Student: What is the target, and where does the antibody meet it?

Tutor: It is a STAS domain-containing protein, and the site is a mostly helical surface with adjoining loops. All structures and binding outcomes here come from computation, not measurement.

Student: The target sequence is: MTADAGLPILRLGDILISGLLSDLDDTTALRFTDELTTRISDESIRGVILDISRLEIIDSFVARVLMQLAATGRLLGARMIVAGMRPAVAITLSELGLRLTGVQTALNAEQAMELLGWRRPAEAAEEAPHAS

The starting Fv, numbered sequentially along each chain, is: VH: EVQLQESGPSLVKPSQTLSLTCSVTGDSTKKKSWSWIRKFPGNKLEYMGYISYDGGTLYHPSLKSRISITRDTSKNQHYLQLSSVTTEDTATYYCANLTLSYWGEGTLVTVSA VL: DIVLTQSPATLSVTPGDSVSLSCRASQSAFVFLHWYQQKSHESPRLLIKYVALLESGIPSRFSGSGSGTDFTLSINSVETEDFGMYFCQQTQNFPRTFGGGTKLEIK

Folding the sequences together gives this model.
């Protein structure tokens, strides 16, 4: 087994959330794309949050994979939101001539959840009682 | 495991509407995205379109005026309608999931006077 | 539309031979290129995703390579069960398109 850098994809209701790391190599990016696309297709997902707040640098291969993943998510009927893009990453995308056309961005994962219509728990009134 | 089965008439006359049903078994979610693909004589494959889990559709531009993909989640079925058919629509029709990792068995539809 | 041109149209081989099937795109498909097999009287079967990722259950004698406009499916030591049609498909652009296929047949 080569070192498995599989990226966790968490599900909250009908929303998938995944965080991307700075050292994402080409093969891992493609496996991530495959896994995410399959889950959107098979799990009735209305929204996907790609949290890239820990992505400090991005190369052209990974950038193009992310752009296609976002476009593919839209074709699959899921709203795709990229959260936490650092200024250095945004500059790199601009210098590469790459645009996240048709993709929503958010300051952070919390704002991305609000854009997907997640109701803010003002007092957690409908939250299940603790550990019960 | 998920299984897909196409059904419908094998012969349709020109100018009529081709109507096919895809029945899905082994899928407890019932809210997935589904595709229709056809294979013409001569081995040409065409991705016709899909219906997403929320009911949205996207169709091949050459078909958009004639195609309708719909579903009935209570029956775990989805449907293809293709209006105003001609002999050029003779093909084997497949349903599949959106990523094309699961395909039905296919049904040959011949359009002939 | 991205047009995919597969060559050769027919490839005649003896079991045990190693072969390569070509798929060329009219404009870049980057790495969003997938391969399918269709045997007689069967439905298409997904073999390889994203140029080189084998689908679960696909034998390791199948492999893929390429990027951009030139892609290759390779079969190391063809087995009798491998004869049939092979199609490439791109998902870079809508509409999603398939190549015209290569028929792998016994010599």
């Amino acid at each position: 087994m080569t070192a498995d850098a599989g990226l966790p994809i968490l599900r909250l209701g009908d929303i998938l959330i995944s965080g991307l790391l700075s050292d994402l190599d080409d093969t891992t990016a493609l496996r991530f794309t495959d896994e995410l696309t399959t889950r959107i297709s098979d799990e009735s997902i209305r929204g996907v949050i790609l949290d890239i707040s820990r992505l400090e640098i991005i190369d052209s291969f990974v950038a193009r994979v992310l752009m296609q993943l976002a476009a593919t998510g839209r074709l699959l009927g899921a709203r795709m939101i990229v959260a936490g893009m650092r200024p250095a990453v945004a500059i790199t995308l601009s210098e590469l001539g790459l645009r996240l056309t048709g993709v929503q961005t958010a300051l952070n994962a919390e704002q991305a959840m609000e854009l997907l219509g997640w109701r803010r728990p003002a007092e957690a009134a409908e939250e299940a009682p603790h550990a019960s | 495991e998920v299984q897909l089965q196409e059904s419908g008439p094998s012969l349709v006359k020109p100018s009529q509407t081709l109507s096919l049903t895809c029945s899905v078994t082994g899928d407890s979610t019932k809210k997935k995205s589904w595709s229709w693909i056809r294979k013409f004589p001569g081995n040409k494959l065409e991705y016709m379109g899909y219906i997403s889990y929320d009911g949205g559709t996207l169709y091949h531009p050459s078909l958009k005026s004639r195609i309708s993909i719909t579903r009935d989640t209570s029956k775990n079925q989805h449907y293809l309608q293709l209006s105003s058919v001609t002999t050029e629509d003779t093909a084997t029709y497949y349903c599949a999931n959106l990523t094309l990792s699961y395909w039905g068995e296919g049904t040959l539809v011949t359009v002939s006077a | 539309d991205i047009v995919l041109t597969q060559s050769p149209a027919t490839l005649s081989v003896t079991p045990g031979d190693s072969v390569s099937l070509s798929c060329r795109a009219s404009q870049s498909a980057f790495v969003f290129l997938h391969w399918y097999q269709q045997k007689s009287h069967e439905s298409p079967r997904l073999l390889i995703k994203y140029v080189a990722l084998l689908e679960s259950g696909i034998p390791s004698r199948f492999s893929g390579s390429g990027s951009g406009t030139d892609f290759t499916l390779s079969i190391n030591s063809v087995e009798t069960e491998d004869f049939g049609m092979y199609f490439c498909q791109q998902t870079q652009n809508f509409p999603r398109t398939f190549g015209g296929g290569t028929k792998l047949e016994i010599k």

How do they fit together?

Tutor: I mark antibody residues VH or VL and leave target residues bare. The VL loops cover L30, F61, V65 and Q68, and framework residue VL K49 forms a salt bridge with D34. VH meets the regions around S44 and L75.

Student: What happens with VL L53I/T91S?

Tutor: Predicted affinity is lower, so the start remains the current lead. Originally VL L53 rests against L30 and R31, while VL T91 only grazes Q68. The design has no reliable pose, so contacts cannot explain the loss.

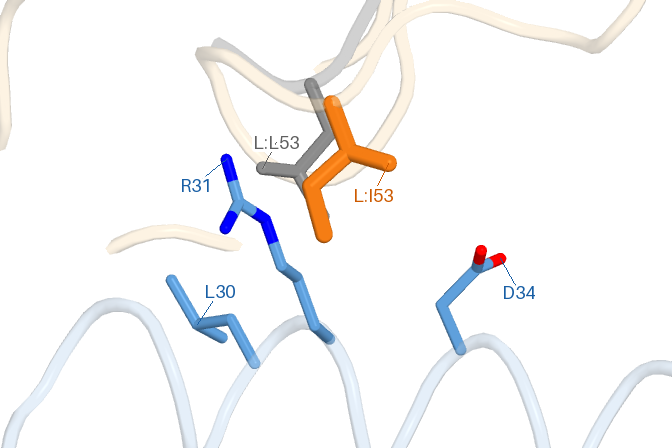
VL L53I beside L30, R31 and D34, with the old side chain gray, the new one orange and target residues blue. In every panel, a dashed line is a polar contact in that particular model; the description keeps to bonds found in a majority of the models.

Student: And VH Y50I with VL K49E/L53Y?

Tutor: That is a large predicted loss. In the current lead, VH Y50 hydrogen-bonds to the L75 backbone, VL K49 pairs with D34, and VL L53 covers L30 and R31. Glutamate could repel D34 where lysine attracts it, but the new pose is uncertain and no replacement is isolated.

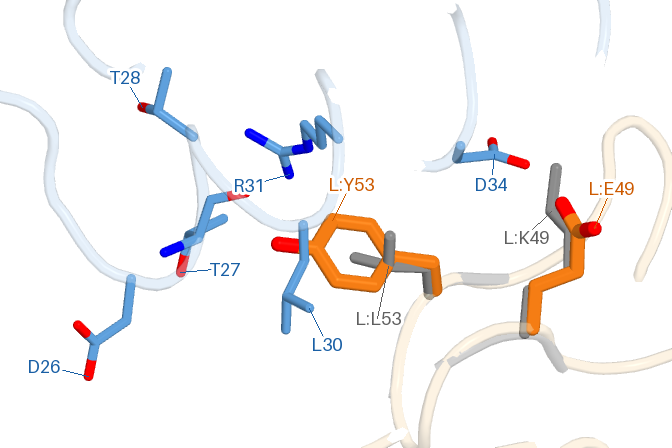
VL K49E/L53Y, overlaid on the earlier pose near L30, R31 and D34.

Student: What about VH Y53H?

Tutor: Predicted affinity is much higher, and this becomes the current lead. The CDR-H2 tyrosine lies along S44, I45 and R46, hydrogen-bonding to the I45 and R46 backbones. Histidine touches S44 and G77 and bonds to the I45 and L76 backbones, so the smaller polar ring may fit better between these segments. Nearby, VH S52 gains contact with L76 and VH L98 with S41, while VH K31 gives up its S44 bond and takes over from VH K32 against D42.

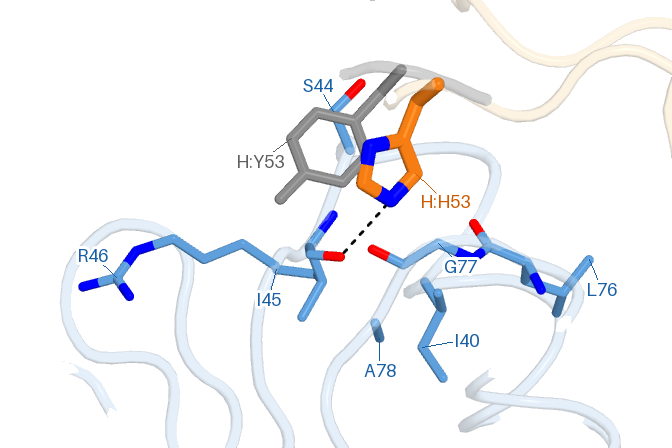
VH Y53H among S44, I45, R46, L76 and G77.

Student: How does VH S52N with VL A52I fare?

Tutor: The pair is predicted to improve binding, and both are kept. Asparagine retains serine's contact with L76 and adds a hydrogen bond to the L75 backbone. In CDR-L2, isoleucine reaches hydrophobic L30, where alanine makes no lasting contact. Either or both could account for the gain.

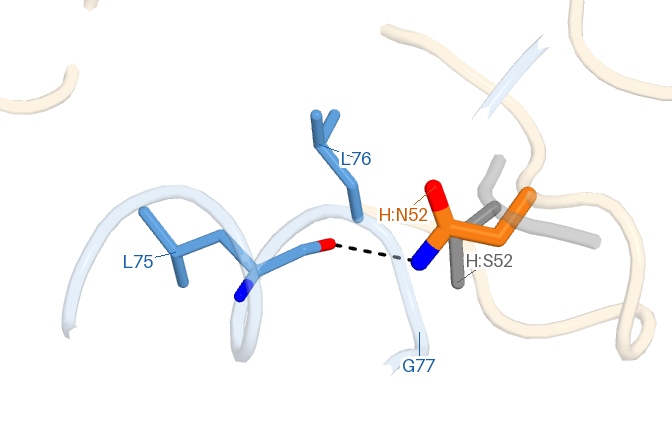
VH S52N beside L75, L76 and G77.

Student: What does VL Y50K do?

Tutor: It is predicted to impair binding severely and is dropped. This CDR-L2 tyrosine spreads over L30, T33 and D34, whereas lysine keeps only L30. VH also loses contacts with D42, S44 and the L75 backbone. A broad ring seems to seat this helix in a way a flexible charged chain cannot, even with acidic D34 nearby.

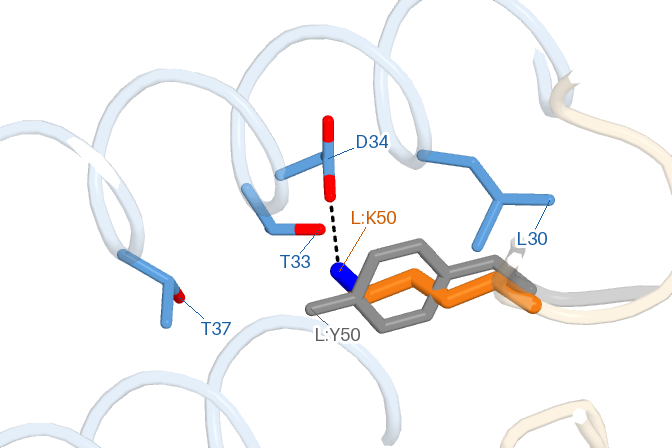
VL Y50K facing L30, T33, D34 and T37.

Student: And VH Y50E/L98M with VL F30M?

Tutor: Predicted affinity is far lower, so the current lead stays. VH E50 loses tyrosine's bond to L75, and VL M30 keeps R64 but lets go of hydrophobic F61 and V65. VH M98 touches S41 and L76, as leucine does. Hydrogen bonds from VH N52 to L75 and VL Q92 to Q68 also disappear. With both chains disturbed, no single replacement can be blamed.

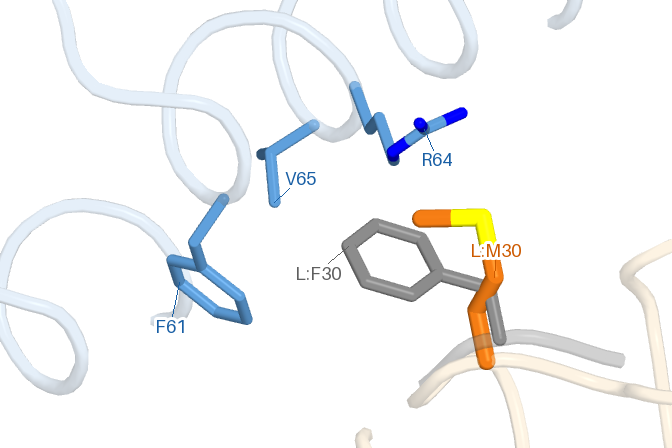
VL F30M near F61, R64 and V65.

Student: What comes of VH K31R/S33A/L98F?

Tutor: A predicted gain, and all three join the current lead. In CDR-H3, phenylalanine keeps leucine's contacts with S41 and L76 and extends to T37. In CDR-H1, alanine settles against S41, which serine only brushes, and forms a hydrogen bond between the backbones. VH R31 bonds through its backbone to S44, leaving D42 to VH K32. A closer fit around S41 is a plausible cause, though the credit belongs to the set.

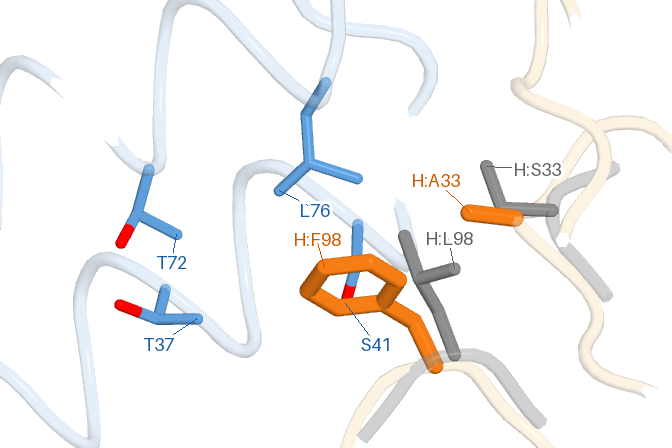
VH S33A/L98F with T37, S41, T72 and L76.

Student: What about VL F32V/Y50D?

Tutor: The predicted loss is large, and neither is kept. The design removes the rings that lie against Q68 and against L30, T33 and D34. Aspartate might also repel D34, but there is no dependable pose to check. The result agrees with VL Y50K, although VL F32V may contribute.

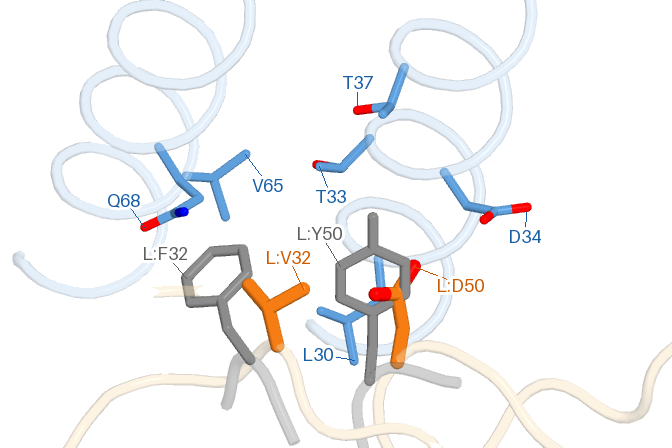
VL F32V/Y50D near L30, T33, D34 and Q68.

Student: And VL L53I alone?

Tutor: Predicted affinity is essentially unchanged, so leucine stays. Both isomers cover L30 and R31. This casts suspicion on VL T91S in the earlier pair, though the surrounding design now differs.

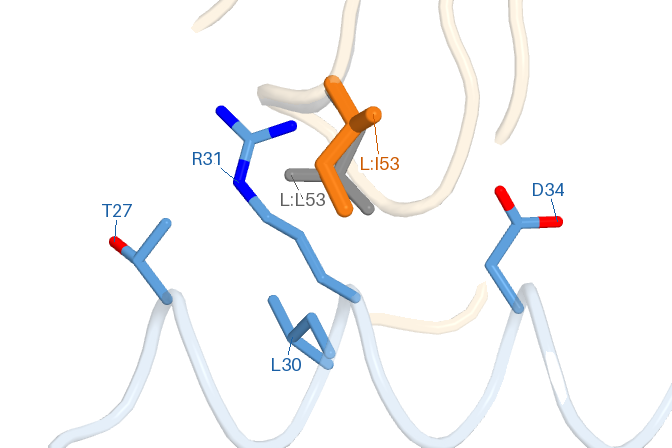
VL L53I with T27, L30, R31 and D34.

Student: How does VL V31F turn out?

Tutor: Predicted binding is about level, and valine is retained. In the current lead this CDR-L1 valine touches only F61, while phenylalanine also reaches L30, R64 and V65. However, VL F30 loses F61 and V65, and VL Q92 loses its backbone bond to Q68. The new ring appears largely to take over its neighbor's surface.

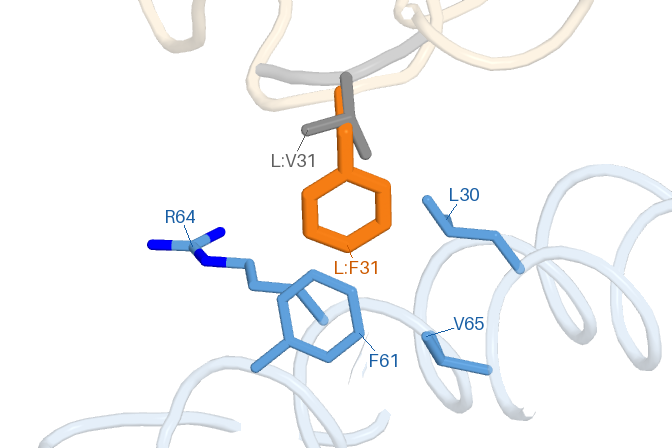
VL V31F among L30, F61, R64 and V65.

Student: What about VH K32E with VL I52V?

Tutor: They are predicted to impair binding and are set aside. Glutamate still lies against D42, but puts like charges together. Valine scarcely reaches L30, whereas isoleucine covers T27 and L30. VH A33 also loses its packing against S41, and VH N52 its bond to L75. Repulsion and reduced hydrophobic contact could both matter.

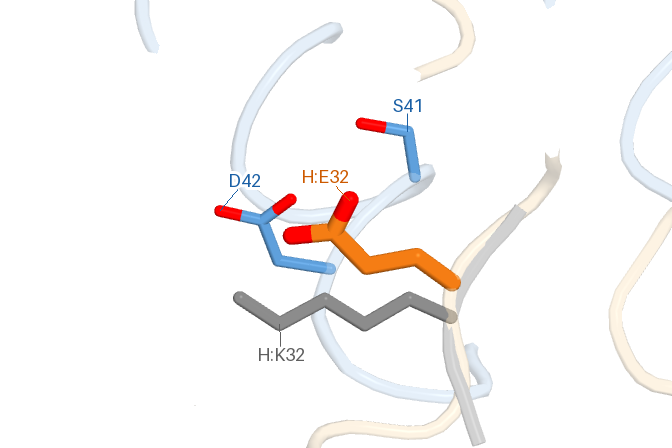
VH K32E beside S41 and D42.

Student: And VH Y50I by itself?

Tutor: There is little predicted change, so the current lead stands. Isoleucine gives up tyrosine's packing and hydrogen bond at L75 and only skims L76. Neighbors may compensate: VH L58 meets L75, while VH H53 touches G77 and bonds to the L76 backbone. That points toward VL K49E/L53Y in the earlier large loss, albeit in a different background.

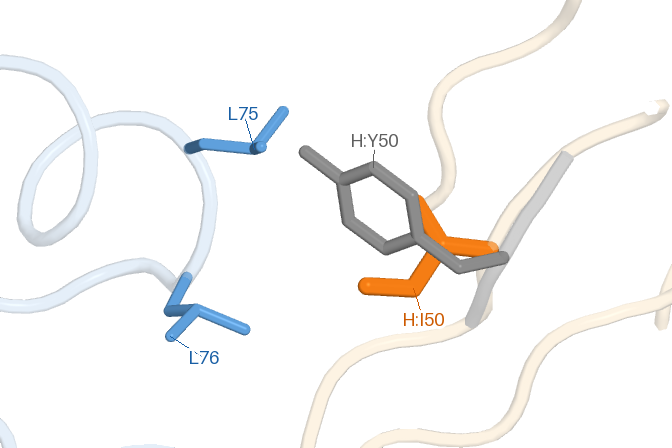
VH Y50I next to L75 and L76.

Student: What happens with VH Y50F and VL S28W/V31W?

Tutor: Predicted affinity stays much the same, and none is adopted. VH F50 lies against L75 and L76 without tyrosine's hydrogen bond, and VH N52 loses its L75 bond too. VL W31 adds L30 to valine's F61 contact, and VL F32 gains T33. VL W28 finds no stable partner, where serine grazes R64. These changes may cancel out.

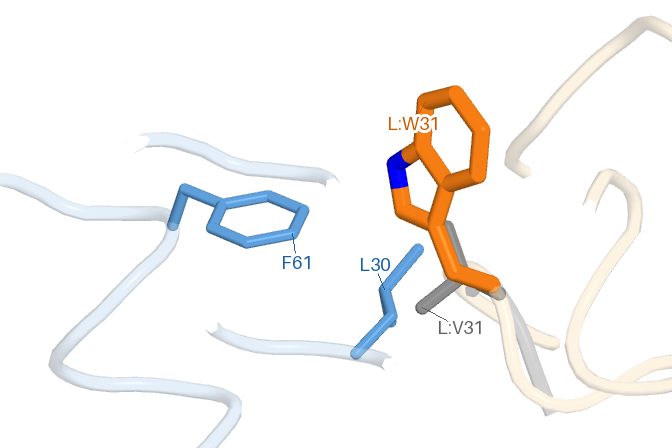
VL V31W beside L30 and F61.

Student: And VL F32W/T91I?

Tutor: The design is predicted to bind about as well as the current lead, which stays. Tryptophan keeps Q68 and adds L30 and V65, but VL F30 loses V65, VL Q92 its backbone bond to Q68, and VH A33 its packing against S41. In CDR-L3, VL I91 bonds to Q68 through its backbone just as threonine does, so that bond needs no hydroxyl.

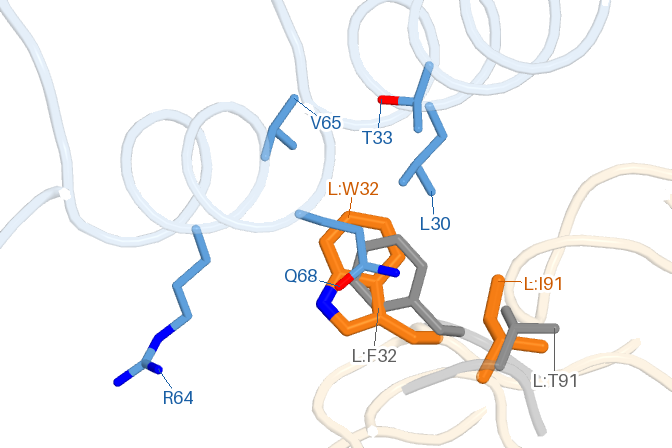
VL F32W/T91I near L30, V65 and Q68.

Student: Which design is best overall?

Tutor: The one carrying VH K31R/S33A/S52N/Y53H/L98F and VL A52I. Its predicted affinity is much higher than the start's, and its interface is modelled with confidence.

Its sequence is: VH: EVQLQESGPSLVKPSQTLSLTCSVTGDSTKRKAWSWIRKFPGNKLEYMGYINHDGGTLYHPSLKSRISITRDTSKNQHYLQLSSVTTEDTATYYCANFTLSYWGEGTLVTVSA VL: DIVLTQSPATLSVTPGDSVSLSCRASQSAFVFLHWYQQKSHESPRLLIKYVILLESGIPSRFSGSGSGTDFTLSINSVETEDFGMYFCQQTQNFPRTFGGGTKLEIK

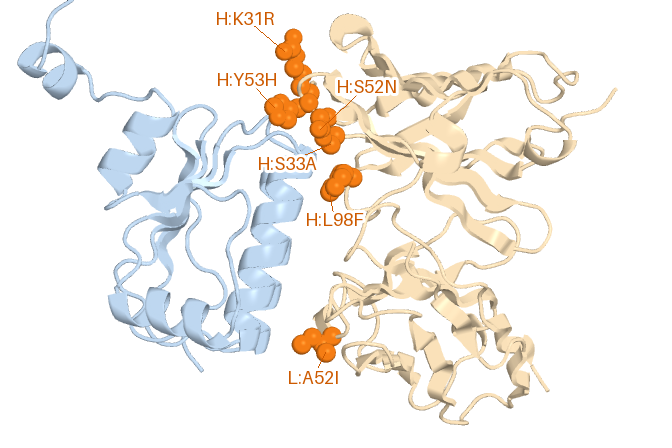
The final complex, with the target pale blue, the binder pale orange and side chains that differ from the start as orange spheres.

Student: So what does this target want from a binder?

Tutor: On VL, the predictions favor tyrosine at 50 against the helix bearing L30 and D34, with sizeable aliphatic residues at 52 and 53 and lysine at 49 opposite D34. Rings at VL 30 and 32 cover F61, V65 and Q68.

On VH, they most clearly favor histidine at 53, bonding to the target backbone. Asparagine at 52, arginine at 31, alanine at 33 and phenylalanine at 98 are supported only in combinations. VH 50 tolerates isoleucine or phenylalanine.

They argue against a charged residue at VL 50 and, less directly, against glutamate facing D34, D42 or L75. Larger rings at VL 31 or 32 bring no predicted gain, apparently because their new contacts displace existing ones.